# Nanobody variants against a bacterial DUF1569 domain-containing protein

The target is a DUF1569 domain-containing protein from bacteria.

Target sequence: MRSARPAASGFSGGERRDVKSLARPVDKAEVLRRLRALSPESRRRWGRMSAHQMVCHLSDSFLCVMGRKPVSHATSAFQRTFVKWLALYVPLPWLPGIRTRPEIDQYVGGTKPAEFAADVAQLEALVGMVTEPSRRFDWQPHPIFGPLSDWEWLRWGYLHMDHHLRQFGA

Starting nanobody, numbered sequentially along the chain: QLQLVESGGGLVQAGGSMRLSCAASRNIEDDLMGWHRQAPGKQRELVAKILYYETSYADSVKGRFTISRDNTKNTVYLQMNSLKVEDTAVYYCAAYDFFERKDYWGQGTQVTVSS

Folding the sequences together gives this model.
Amino acid sequence: MRSARPAASGFSGGERRDVKSLARPVDKAEVLRRLRALSPESRRRWGRMSAHQMVCHLSDSFLCVMGRKPVSHATSAFQRTFVKWLALYVPLPWLPGIRTRPEIDQYVGGTKPAEFAADVAQLEALVGMVTEPSRRFDWQPHPIFGPLSDWEWLRWGYLHMDHHLRQFGA
Amino acid sequence: QLQLVESGGGLVQAGGSMRLSCAASRNIEDDLMGWHRQAPGKQRELVAKILYYETSYADSVKGRFTISRDNTKNTVYLQMNSLKVEDTAVYYCAAYDFFERKDYWGQGTQVTVSS
């Protein structure tokens, strides 16, 4: 005789989904809502960027990993293994002042702010592009961590956006 | 550095359909592409825009018009269904280049909807 269905005995502890990621629709929606709450006058809590420069920085970071904007690499075996694991798999906040590449650093080579609403719309569209299941681009190696899987990229995307949104109280 | 050429306009009966095409002289995958229109005596207005997978439409055309693109042909389309006399205008293709921070416009194509 078949045993009774285990009640929602929660022992179906099946896969625990406790890390946030752009692959999860609720987390994607969360960061987009937080992005829409920004204004050009939002106050930074660390670093040197304005809110508008931060929006452009995030767009540049997605364009770089999509291969649409060149970026210099500063990677090592240590960064591709230990630092990557710490950054993506351990649920710790990213530290203020994360180094940027000159091509996306708003003070040296990043895309200059123009019109805030348009630059926010660009970022929203890029988030849609990188989360599209049928996307038609190949991920480029991360400039620090090297090659990443789809899950690692979408986890990185969430963490990177979350870090900078927190930078501006969002 | 970007040329846009519209085609597909003309005369159509109210309730009919028409598809406009905009051929671009380079890859436009990362550009904000759009269609605008200008009726006689009125200001040019945004009709539809597309960036990657995100689309947006003027309220007056929602449900009737569809913007799309084929990046392999560097072409953007505007499918216009259930056309009304009020849709009569010159339709312009536009692009915004986020890297150069520059707008580009086509020459326009006339769409005339007769009752």

All structures and effects on binding described here are computed predictions, not laboratory measurements.

## E to V at position 29, R to N at position 101

The starting nanobody is the initial reference. Its E29, in CDR1, forms a salt bridge with target R68. Its R101, in CDR3, forms another with target D119, hydrogen-bonds to the K112 backbone and rests against A114. With valine and asparagine in their places, predicted affinity decreases sharply, and no reliable binding pose emerges. Lost charge pairing is a likely cause, although the two changes cannot be separated.

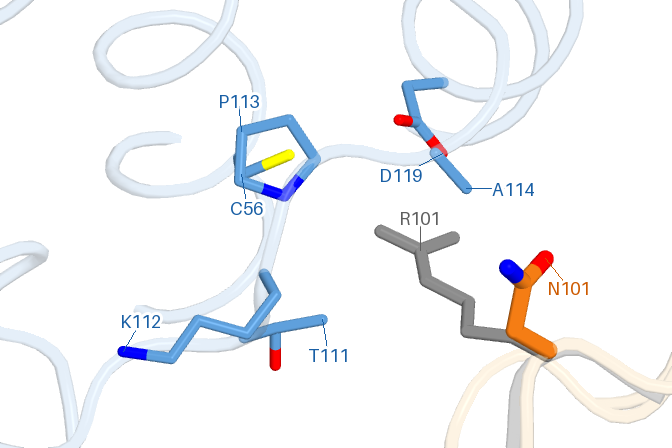
R (gray) to N (orange) at position 101 is overlaid on the reference pose near target K112, A114 and D119 (blue). Here and below, any dashes link polar atoms that lie close in one sampled model; the description keeps to bonds found in a majority of the models.

## L to Y at position 51, Y to F at position 96, F to V at position 98

Binder L51, in CDR2, lies against Q122 and A125 on a target helix. In CDR3, F98 also meets target Q122, while Y96 only grazes A114. Together the three changes are predicted to destabilize the complex severely. The binder's placement is uncertain, but added bulk at position 51 or lost bulk at position 98 could spoil the fit.

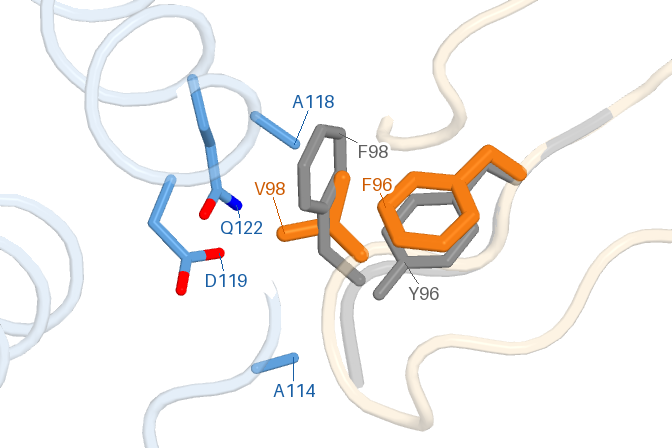
F to V at position 98 and Y to F at position 96 are overlaid on the reference pose near target A114, D119 and Q122.

## F to Y at position 98

This design adds a hydroxyl to the binder ring that touches target Q122. Predicted affinity decreases steeply, leaving no dependable pose. The site may poorly accommodate a polar group at the tip of this ring.

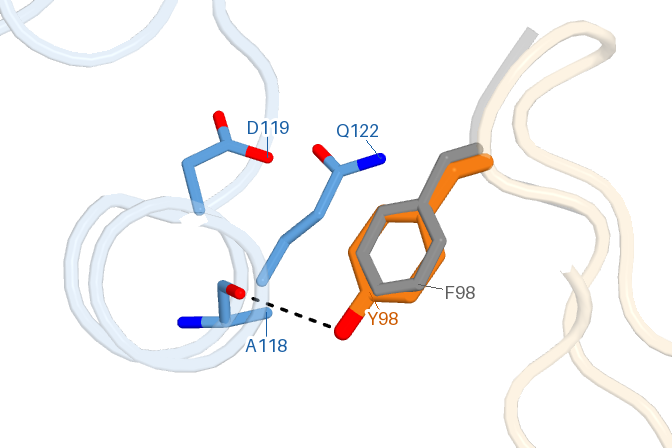
F to Y at position 98 appears with target A118, D119 and Q122.

## R to I at position 101

Isoleucine replaces the binder arginine that engages target K112, A114 and D119. This change alone is predicted to diminish binding greatly. No trustworthy pose results, but a short hydrocarbon side chain can supply neither the salt bridge nor the hydrogen bond, which probably explains the loss.

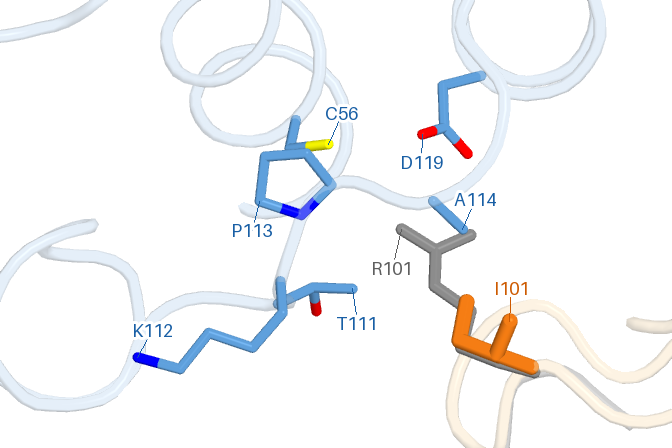
R to I at position 101 is superimposed on the reference pose beside target K112, A114 and D119.

## Y to M at position 52

Binder Y52, in CDR2, covers A125, L126 and M129 on the target helix. With methionine there, predicted affinity decreases markedly, and the binder has no well-defined position. A broad, rigid ring may cover this nonpolar patch better than a flexible chain.

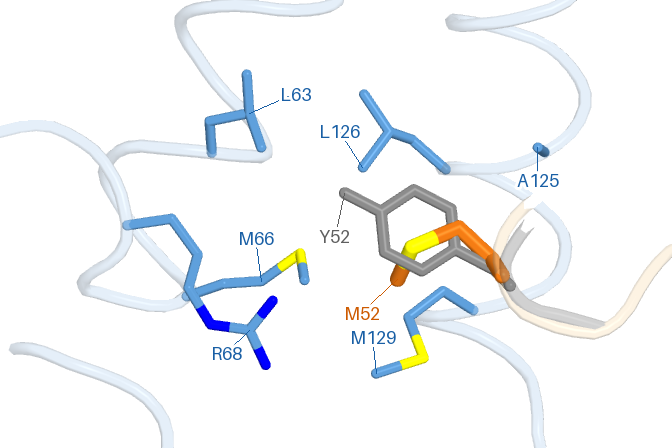
Y to M at position 52 is set on the reference pose near target A125, L126 and M129.

## F to M at position 99

Methionine replaces binder F99, a CDR3 residue that touches target L63. The change is predicted to boost binding, and this design becomes the reference. M99 lies against target K69 instead. Its flexibility may let it settle along the lysine's hydrocarbon stem, although the exchange of contacts does not fully explain the gain.

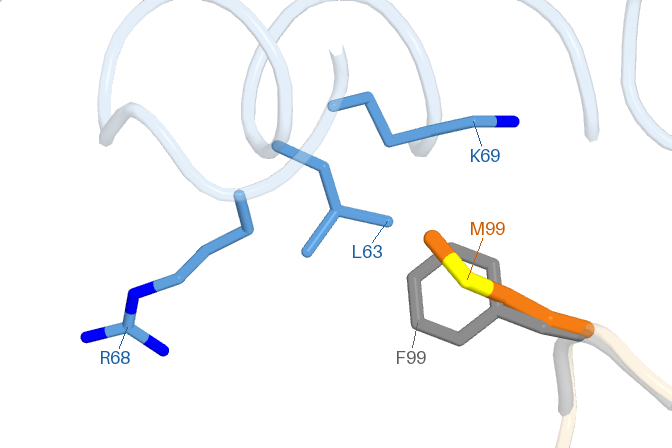
F to M at position 99 appears with target L63, R68 and K69.

## L to N at position 51, Y to G at position 96

Binder L51, which contacts target Q122 and A125, becomes polar, and Y96, which brushes target A114, loses its side chain. The pair is predicted to destabilize the complex strongly. With no credible pose, poorer helix packing and a looser CDR3 both remain possible reasons.

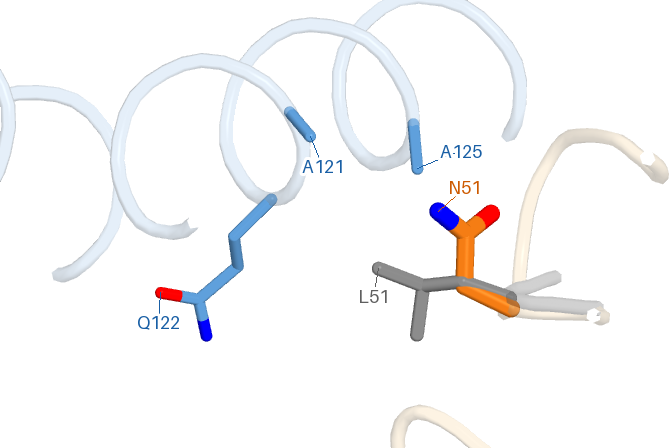
L to N at position 51 is overlaid on the reference pose near target A121, Q122 and A125.

## F to Y at position 98 alongside M99

Tyrosine again replaces binder F98 against target Q122, now with M99 present. Predicted affinity decreases. Y98 keeps the Q122 contact and adds a hydrogen bond to the backbone of target A118. That bond may not repay the cost of stripping water from the hydroxyl.

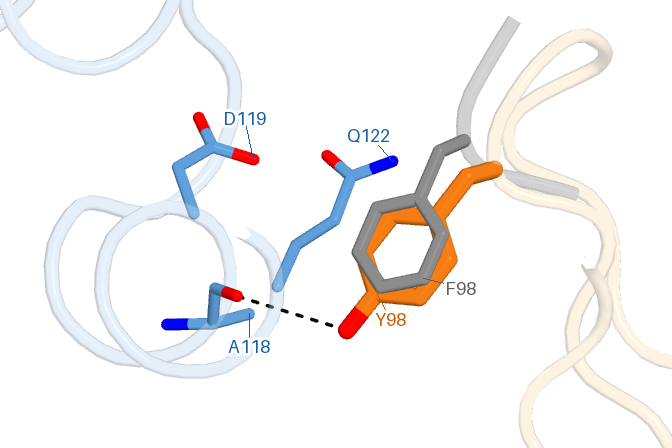
F to Y at position 98 is shown beside target A118, D119 and Q122.

## E to Q at position 29, D to Q at position 30, F to Y at position 98

Binder E29 and D30 both form salt bridges with target R68, and F98 touches target Q122. Neutralizing both acids while introducing tyrosine is predicted to diminish binding severely, and the pose is unresolved. Because tyrosine alone costs less on this reference, losing the charges opposite R68 probably adds to the damage.

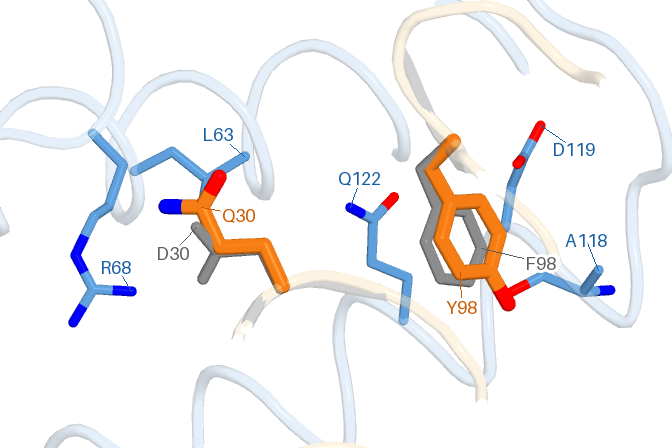
D to Q at position 30 and F to Y at position 98 are set on the reference pose near target R68, A118 and Q122.

## Y to K at position 53

Lysine takes the place of binder Y53, a CDR2 residue resting on target M129 and E132. Predicted affinity decreases greatly, with no reliable pose to inspect. Lysine could in principle pair with E132, so the result suggests that ring packing matters more here than opposite charge.

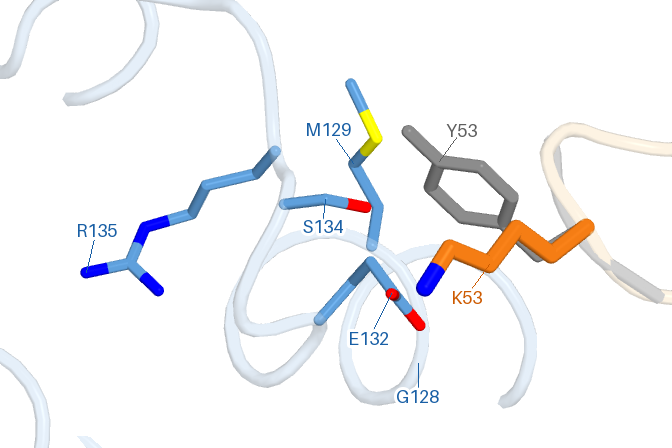
Y to K at position 53 is superimposed on the reference pose near target M129, E132 and R135.

## L to Y at position 51, F to S at position 98, M to Y at position 99

In the reference, binder L51 meets target Q122 and A125, F98 meets Q122, and M99 meets K69. Changing all three is predicted to destabilize the complex substantially. The new contacts cannot be established. Serine may leave a gap, or either tyrosine may crowd the interface.

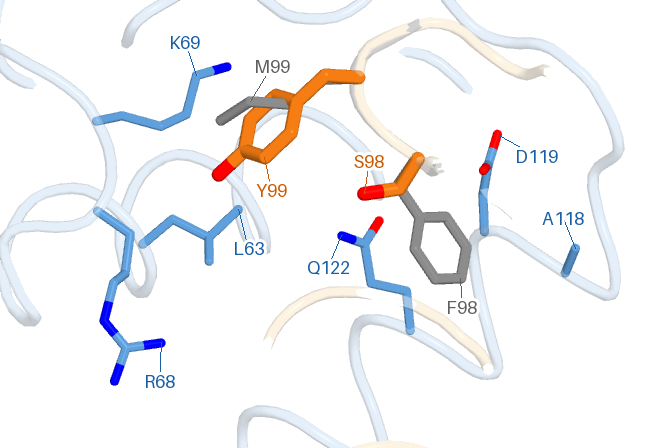
M to Y at position 99 and F to S at position 98 are overlaid on the reference pose near target L63, K69 and Q122.

## Y to Q at position 53, F to Y at position 98, M to P at position 99

This design alters binder Y53, which lies on target M129 and E132, along with F98 and M99, which touch target Q122 and K69 respectively. Predicted affinity decreases sharply, and no convincing pose forms. Tyrosine at position 98 is already unfavorable alone. Removing the ring at position 53 and constraining CDR3 with proline may compound its effect.

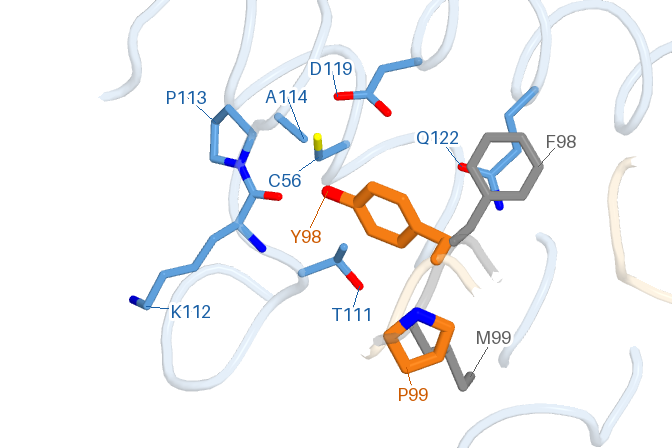
F to Y at position 98 and M to P at position 99 are set on the reference pose near target T111, D119 and Q122.

## L to H at position 51, F to W at position 98, R to K at position 101

Binder L51 contacts target Q122 and A125, F98 contacts Q122, and R101 engages K112, A114 and D119. Histidine, tryptophan and lysine together are predicted to stabilize the complex, and all three carry into the new reference.

H51 retains leucine's contacts and adds a hydrogen bond to target Q122, while K101 preserves arginine's interactions. W98 spreads across target C56, S59, D60, L63, T111 and Q122 and hydrogen-bonds to D119. Elsewhere, binder Y52 now reaches target M66, and binder M99 reaches target L63. The broad indole packing plausibly drives the gain, but this design does not isolate it.

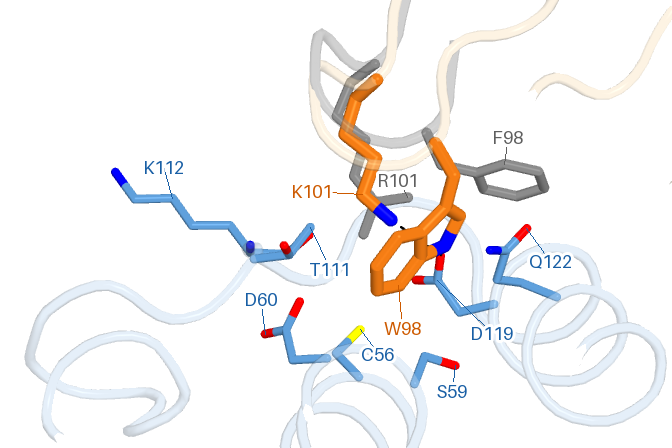
F to W at position 98 and R to K at position 101 appear with target C56, S59, D60, T111, K112, D119 and Q122.

## W to Y at position 98

Tyrosine replaces binder W98, which spans from target C56 and L63 to D119 and Q122. The change is predicted to diminish binding drastically. No clear pose remains, but the smaller ring probably cannot reproduce the indole's packing and hydrogen-bond geometry.

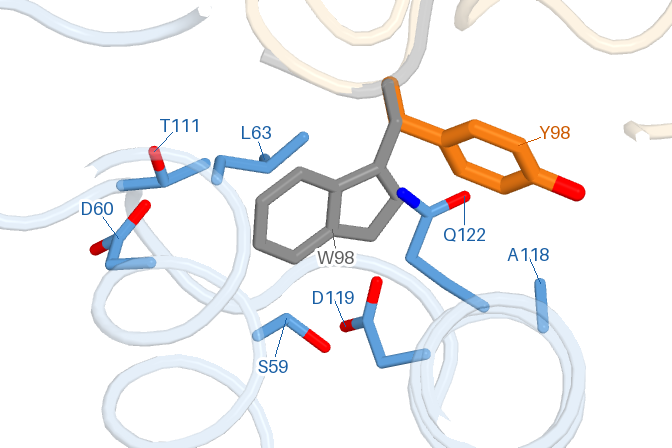
W to Y at position 98 is overlaid on the reference pose among target S59, D60, L63, D119 and Q122.

## H to L at position 51, K to R at position 101

Two binder positions return to their starting residues. H51 touches target A125 and hydrogen-bonds to Q122, while K101 engages target K112, A114 and D119. Predicted affinity increases, making this design the reference.

L51 keeps the packing without the hydrogen bond, and R101 makes the same contacts as lysine. The contacts therefore do not explain the gain, and neither change can be credited alone. However, this design differs from the earlier M99 reference only by W98, which ties the predicted advantage over that design to tryptophan.

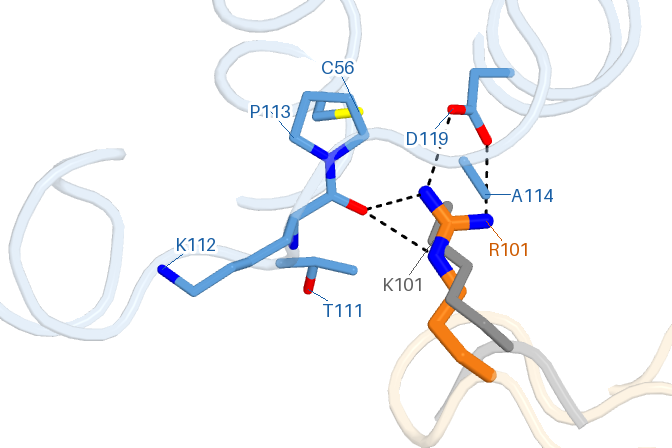
K to R at position 101 is shown with target K112, A114 and D119.

## Y to V at position 52, M to V at position 99

Binder Y52 covers target M66, A125, L126 and M129, and binder M99 touches target L63 and K69. Valine at both positions is predicted to destabilize the complex severely. The binder cannot be placed with confidence, and the short, branched side chains probably fail to reach these surfaces.

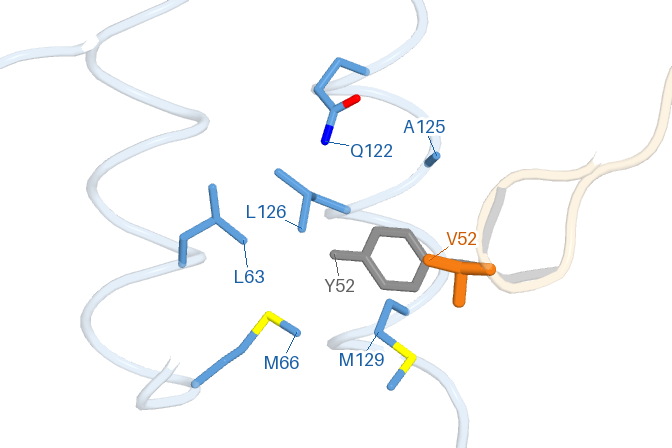
Y to V at position 52 is superimposed on the reference pose near target M66, A125, L126 and M129.

## Final design and interface preferences

The best design differs from the start by F to W at position 98 and F to M at position 99. Its predicted affinity is far higher, and its interface is modelled with moderate confidence.

Final sequence: QLQLVESGGGLVQAGGSMRLSCAASRNIEDDLMGWHRQAPGKQRELVAKILYYETSYADSVKGRFTISRDNTKNTVYLQMNSLKVEDTAVYYCAAYDWMERKDYWGQGTQVTVSS

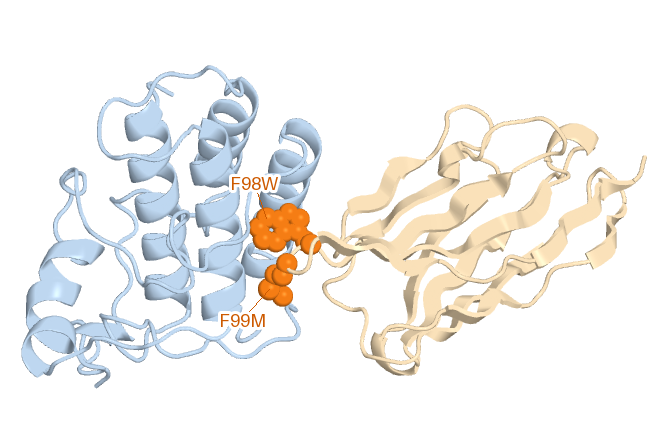
The whole final complex shows the target in pale blue and the binder in pale orange, with side chains that differ from the start as orange spheres.

In CDR3, the predictions favor tryptophan at position 98, reaching the helical target surface around C56 and L63 while hydrogen-bonding to D119. They also favor a flexible methionine at position 99 against target L63 and K69, and a long, positive side chain at position 101 opposite target D119, with arginine in the best design.

In CDR2, they favor leucine at position 51 and tyrosine rings at positions 52 and 53, covering the target from Q122 to E132. In CDR1, acids at positions 29 and 30 appear to suit target R68. The evidence for positions 29, 30 and 51 comes only from combined changes.

The predictions argue against tyrosine at position 98, an uncharged residue at position 101, and removing the ring at position 52 or 53. An added hydrogen bond does not by itself ensure higher predicted affinity.